The starting design is a 76-residue helical minibinder set against the antibiotic biosynthesis monooxygenase of Nitrosocosmicus, covering a helical stretch of the target and the loop and strand that follow.

Target sequence: MSTPNNQVRVIVLINAKEGKKQELLDLFMPLINPPRKREGNISYTFNSSIEDPNELLFDEVWESKEAYDKHYNSQESVELRAKVQNLVSKPIEFKLFREITAS

Starting binder: SYLDFLERALAIALRAAREEGLSEDEFARRLPEAQGYSPRSYRDAMLALLAKGPGEGAPEEEVERFLREKVAEIAR

The predicted pose of the binder on its target:
């Protein structure tokens, strides 16, 4: 069977400025510990790059693009992204994917 | 809330863009470009712009002056 009809994977790449990684981690920790229930979220993990200690990644799976967009545009999400703007060395990347499966 | 601030800042910026002769669509394209974002990241581009400014708690006239200056730069 093909992938679930509406699910999306979201990859968010974040690059910490020199000396700002811990502040970024402190801002993100409440999202991942303890787990927060988010309508339409299937998974939500936060990762550190093995090759670049300042490179961080969210790997998210949502039931639909609409569910992700609701989260992305929420007051909590907007406030968080505003707070991180001076902590990153380059623009945060948001990339949306559909899973490709074998039939 | 910061969301209210963002929405008000967007309204100010769009008004300033129209005064500079930019359509809403053209401004929506240029703002992300100026901040290094893709066009679909319009709201994050505005957040990045606001982070360079006087902040949420600053006087309204100071925020508006900042936004008008930046929009004029984008329009050039």
């Amino acid at each position: 069977m093909s992938t679930p009809n509406n699910q999306v994977r979201v990859i968010v790449l974040i690059n910490a400025k020199e000396g700002k990684k811990q502040e970024l981690l402190d801002l993100f920790m409440p999202l991942i510990n303890p787990p927060r229930k988010r309508e339409g979220n299937i998974s939500y993990t936060f990762n550190s790059s093995i090759e670049d200690p300042n490179e961080l990644l969210f790997d998210e799976v949502w039931e639909s693009k609409e569910a992700y967009d609701k989260h992305y545009n929420s007051q909590e999400s907007v406030e968080l992204r505003a707070k991180v703007q001076n902590l990153v060395s380059k623009p945060i990347e948001f990339k949306l994917f559909r899973e490709i499966t074998a039939s | 809330s910061y969301l209210d601030f963002l929405e008000r800042a967007l309204a100010i910026a769009l008004r300033a863009a129209r005064e500079e002769g930019l359509s809403e669509d053209e401004f929506a394209r240029r703002l992300p470009e100026a901040q290094g974002y893709s066009p679909r990241s319009y709201r994050d581009a505005m957040l990045a712009l606001l982070a360079k400014g006087p902040g949420e708690g600053a006087p309204e006239e100071e925020v508006e002056r900042f936004l008008r200056e930046k929009v004029a730069e984008i329009a050039r």

At the binder's N-terminus, S1 and L3 rest on target Q75, and Y2 lies against target E79 and A82. From a binder loop, Y37 hydrogen-bonds to target Q85 and touches P91, while R40 bonds to the backbone of target F94. On the binder's third helix, R43 hydrogen-bonds to target N73, and D44 bonds to target Y72 and forms a salt bridge with R81. Further along, L47 lies against target R81 and Q85, and A51 touches Q85 and makes a backbone hydrogen bond with target N86.

All structures and effects on binding described here are computed predictions, not laboratory measurements.

## Variant 1

What happens with G36→S, Y37→N and A51→F in the binder?

The modelled interface deteriorates, and the binder can no longer be placed with confidence. Asparagine lacks the ring that met target P91, and phenylalanine may crowd target Q85 and N86, but the three effects cannot be separated.

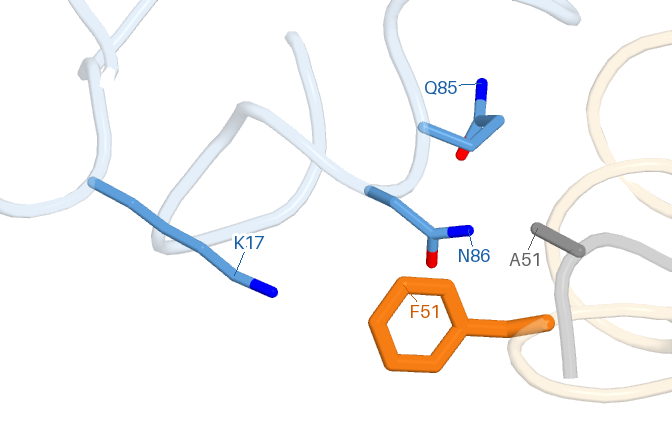
A51→F laid onto the earlier pose near target K17, Q85 and N86, with the old side chain gray, the new one orange and target residues blue. Each close-up shows one of several predicted models, with close polar atoms joined by dashes; the description keeps to bonds found in a majority of the models.

## Variant 2

How does the binder fare with Q35→F, Y37→M and R40→N?

It draws about level in the prediction, so the starting design stays. Position 35 still only grazes target P91. M37 keeps the packing against P91 but loses the bond to target Q85, and N40 gives up the bond to target F94. Either these bonds matter little here or something offsets their loss.

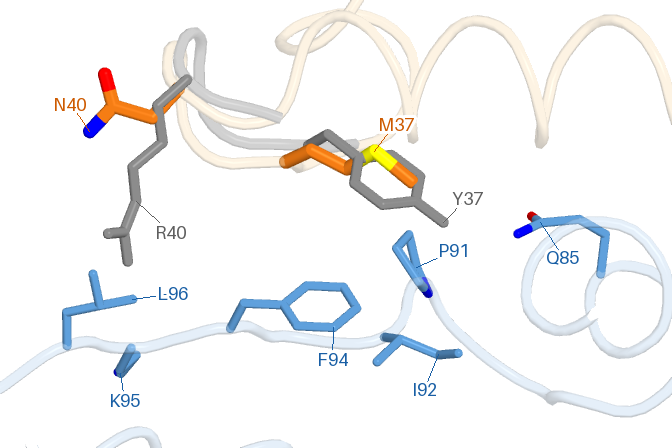
Y37→M and R40→N with target Q85, P91, I92 and F94.

## Variant 3

What do L47→F, A48→M and A51→R do together?

They are predicted to impair binding severely, and no reliable pose emerges. All three enlarge third-helix side chains near target Q85, so crowding is a plausible cause.

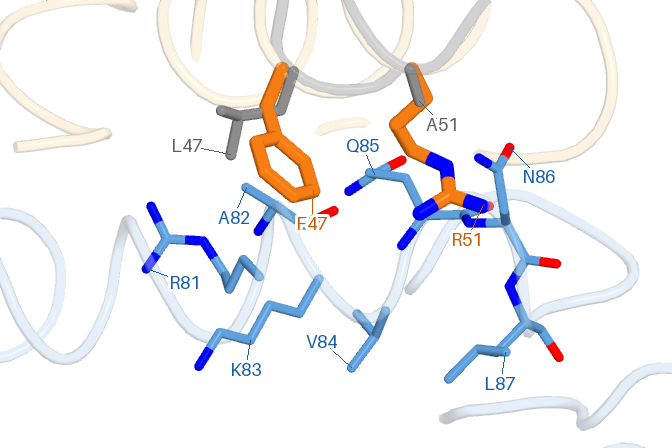
L47→F and A51→R laid onto the earlier pose, beside target R81 through L87.

## Variant 4

What follows from pairing Y2→I with A51→Q?

The variant comes out far behind in the prediction, with its placement uncertain. Isoleucine removes the ring that lay on target E79 and A82, while glutamine needs more room than alanine beside target Q85 and N86. Either could be responsible.

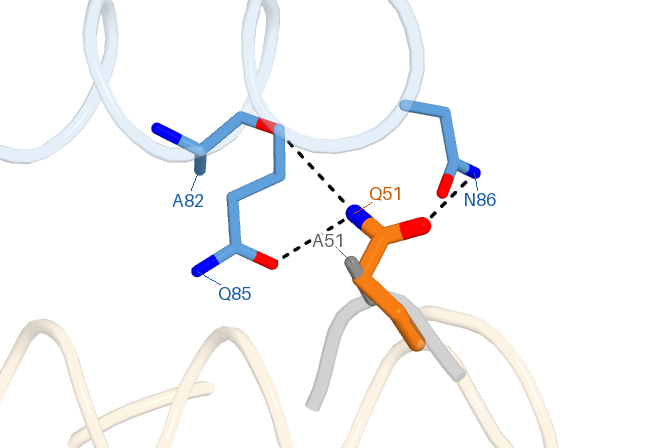
A51→Q beside target A82, Q85 and N86.

## Variant 5

What is the effect of L47→A alone?

It underperforms in silico and leaves no dependable pose. Leucine lay against target R81 and Q85, whose polar tips sit on hydrocarbon stems. Alanine is probably too short to cover those stems, which suggests that L47 is a hydrophobic anchor.

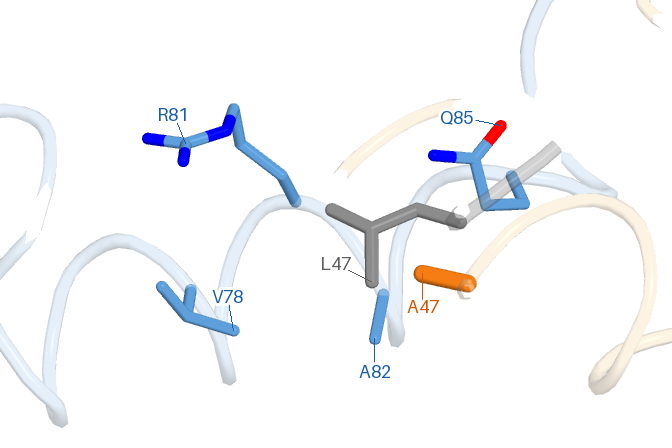
L47→A among target V78, R81, A82 and Q85.

## Variant 6

How does A48→E compare with the running best?

It is inferior by the score, and its position on the target is unresolved. Alanine only brushed target Q85. A longer, charged side chain may be awkward there, though no contacts are available to confirm this.

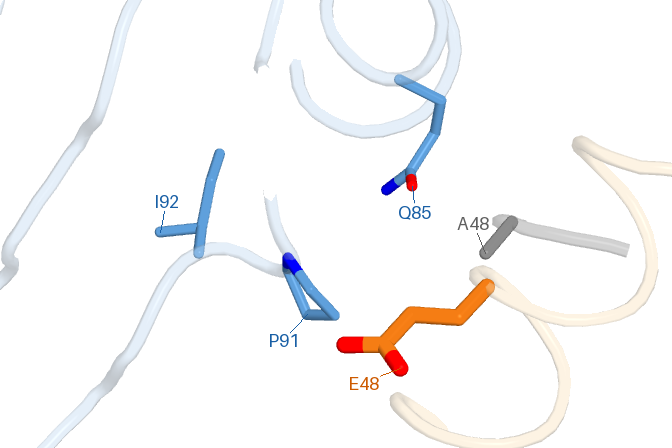
A48→E near target Q85, P91 and I92.

## Variant 7

What about the opposite charge, A48→K?

The modelled interface deteriorates sharply, again without a trustworthy pose. Both charges trail alanine beside target Q85, so the sign of the charge alone is an unlikely explanation. In this sequence, size or the cost of partly burying a charge may matter.

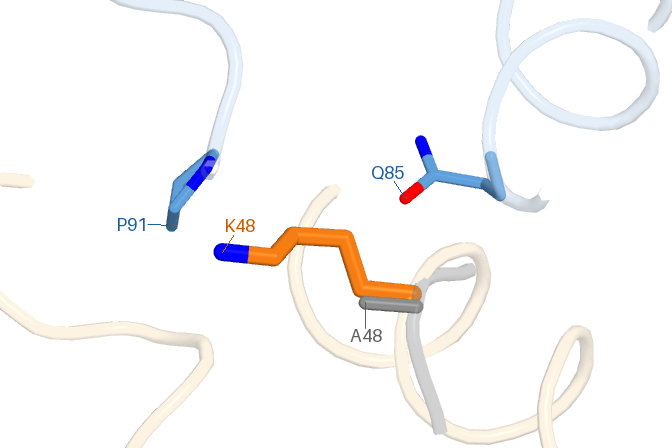
A48→K laid onto the earlier pose near target Q85 and P91.

## Variant 8

Where do S1→Y and L47→V leave the design?

It comes out far behind in the prediction and cannot be positioned reliably. Valine is shorter than leucine and less suited to a helix, so it may cover target R81 and Q85 poorly. The bulky tyrosine, replacing a serine that touched target Q75, could also contribute.

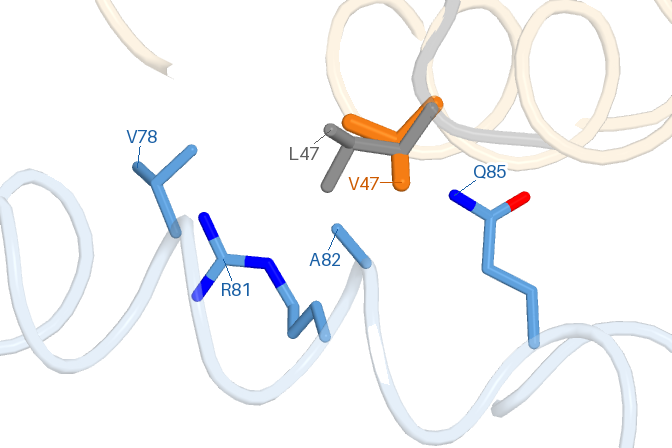
L47→V among target V78, R81, A82 and Q85.

## Variant 9

What results from L3→Y with R43→V?

The pair is predicted to impair binding, and the pose becomes doubtful. Tyrosine may fit poorly where leucine met target Q75, and valine cannot make arginine's hydrogen bond to target N73. Neither mutation is tested alone.

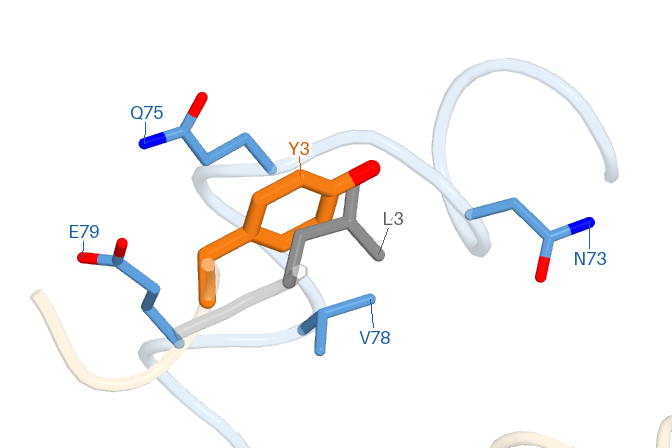
L3→Y near target N73, Q75, V78 and E79.

## Variant 10

How do L3→M, A11→E and P32→A affect the design?

The modelled interface improves, and all three enter the running best. Where leucine rested on target Q75, flexible methionine spreads across S74, Q75 and V78. Binder Y37 gains a bond to the backbone of target I92, while R43 loses its bond to target N73. Positions 11 and 32 have no lasting target contact before or after, so M3 is the most direct explanation, although the others may act through the binder's fold.

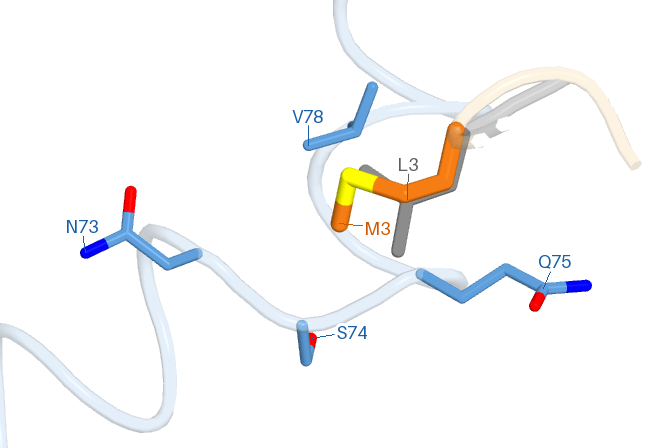
L3→M with target N73, S74, Q75 and V78.

## Variant 11

What does S41→N do in the binder's loop?

It outperforms the running best in silico and is carried forward. Serine made no consistent contact, whereas the longer asparagine hydrogen-bonds through its amide to target Y72. That appears to outweigh the loss of the bond between binder Y37 and target Q85.

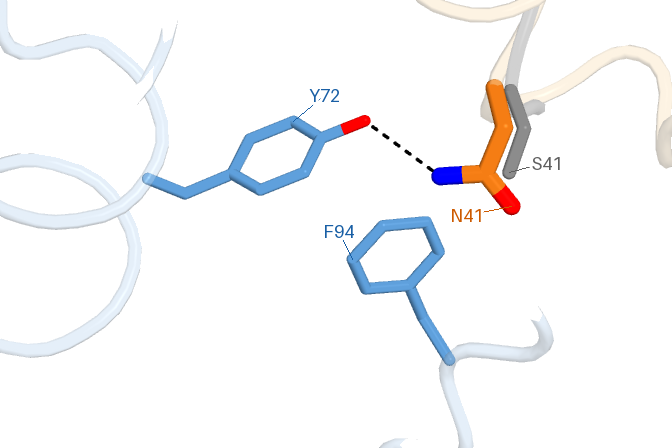
S41→N with target Y72 and F94.

## Variant 12

What if N41→Q lengthens that side chain by one carbon?

The result is inferior by the score, so N41 stays. Glutamine loses the bond to target Y72 and only skims I92 and F94. Binder Y37 trades its bond to target I92 for one to Q85, M3 leaves target S74, and D44 no longer lies against target F94. Since the amide is the same, reach seems to be what counts.

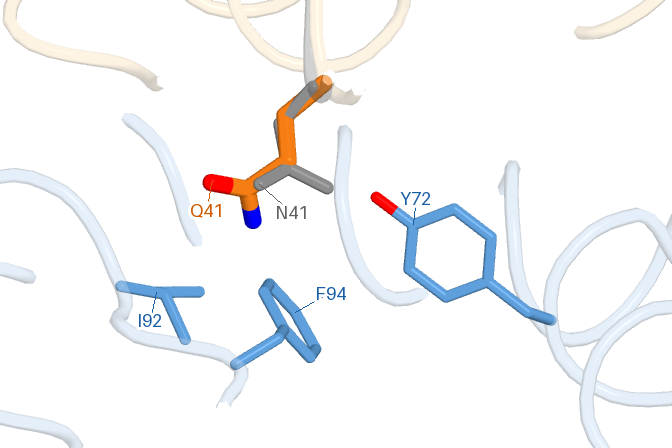
N41→Q with target Y72, I92 and F94.

## Variant 13

What comes of combining M3→Q, R40→L and L47→N?

The variant underperforms badly in silico, with no convincing placement. Polar amides replace hydrophobic side chains that covered target V78 and A82 and their neighbors, and leucine cannot reproduce arginine's side-chain hydrogen bonding. Variant 2 tolerated losing the bond to target F94, so suspicion falls more on positions 3 and 47.

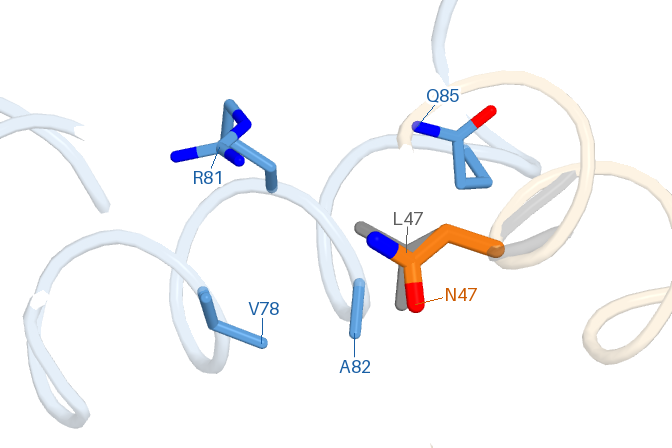
L47→N laid onto the earlier pose among target V78, R81, A82 and Q85.

## Variant 14

How does the design respond to R43→M with A48→K?

It comes out far ahead in the prediction and becomes the running best. R43 was by now only grazing target N73, and M43 only grazes Y72, but K48 settles against target Q85, which alanine hardly reached. Binder Y2 regains contact with target E79, and Y37 its bond to Q85. Binder M3 loses contact with target S74, and A51 with Q85.

Lysine alone was strongly disfavored in variant 7, so its effect evidently depends on context. Removing R43 may offset the added positive charge near target R81, or the intervening mutations may have made room. Neither new mutation can take sole credit.

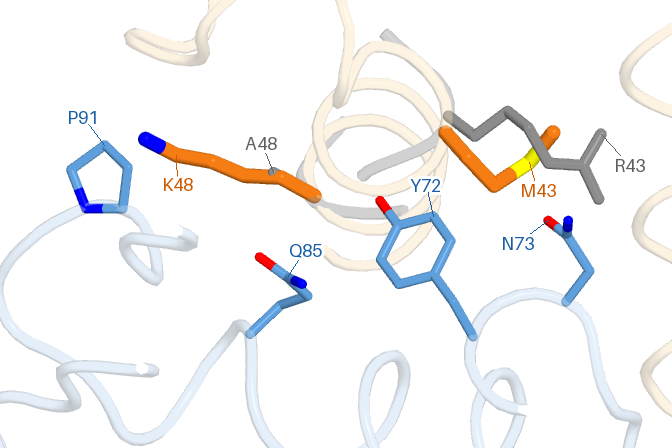
A48→K and R43→M with target Y72, N73, Q85 and P91.

## Variant 15

What does Y2→W do on the binder's first helix?

It is predicted to impair binding greatly, and Y2 is retained. Tyrosine spans target E79 and A82, whereas tryptophan keeps only A82. The larger ring system probably matches this helical surface less well.

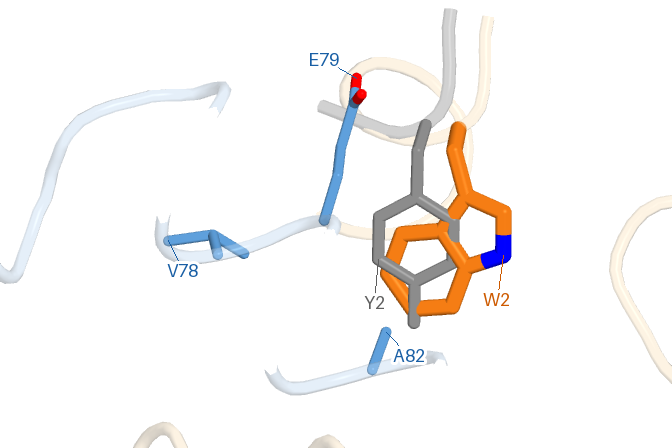
Y2→W with target V78, E79 and A82.

## Variant 16

How does A51→N compare with the running best?

The two are roughly tied by the score, so A51 stays. In place of alanine's backbone bond with target N86, asparagine lies against N86 and hydrogen-bonds to it and to the backbone of target A82. Binder D44 also gains a bond to target Q85. These bonds may merely repay the cost of taking polar groups out of water.

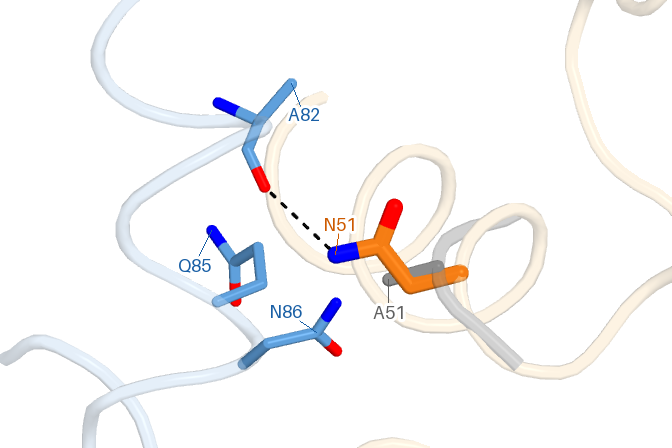
A51→N with target A82, Q85 and N86.

## What this target wants

The best design overall is variant 14, carrying L3→M, A11→E, P32→A, S41→N, R43→M and A48→K. It is far superior to the start by the score, and its interface is predicted with confidence.

Final binder: SYMDFLERALEIALRAAREEGLSEDEFARRLAEAQGYSPRNYMDAMLKLLAKGPGEGAPEEEVERFLREKVAEIAR

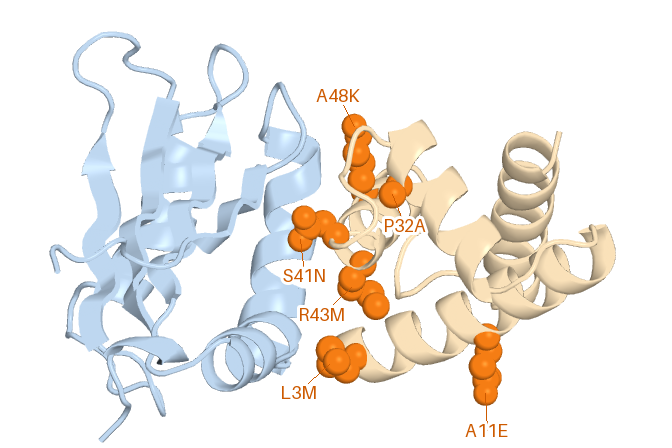
The final complex, with the target pale blue, the binder pale orange and side chains that differ from the start as orange spheres.

The predictions favor well-fitted nonpolar surfaces along the target's helical stretch: tyrosine at binder position 2 over E79 and A82, methionine at 3 over Q75 and V78, and leucine at 47 among V78, R81, A82 and Q85. Beside these, they favor a short amide, asparagine, at 41 to bond with target Y72. Binder D44 also bonds to Y72 and pairs with target R81, though no variant tests it. Y37 and R40 bond to the target backbone at I92 and F94, but were replaceable in one early combination.

Lysine at 48 is favored only in the later sequence, together with methionine at 43, and alanine and asparagine serve about equally at 51. The predictions argue against shortening L47, lengthening N41, putting tryptophan at 2 or adding a charge at 48 alone to the starting design. Polar or aromatic replacements at 47 and large residues at 51 also look unfavorable, though that evidence comes only from combined mutations.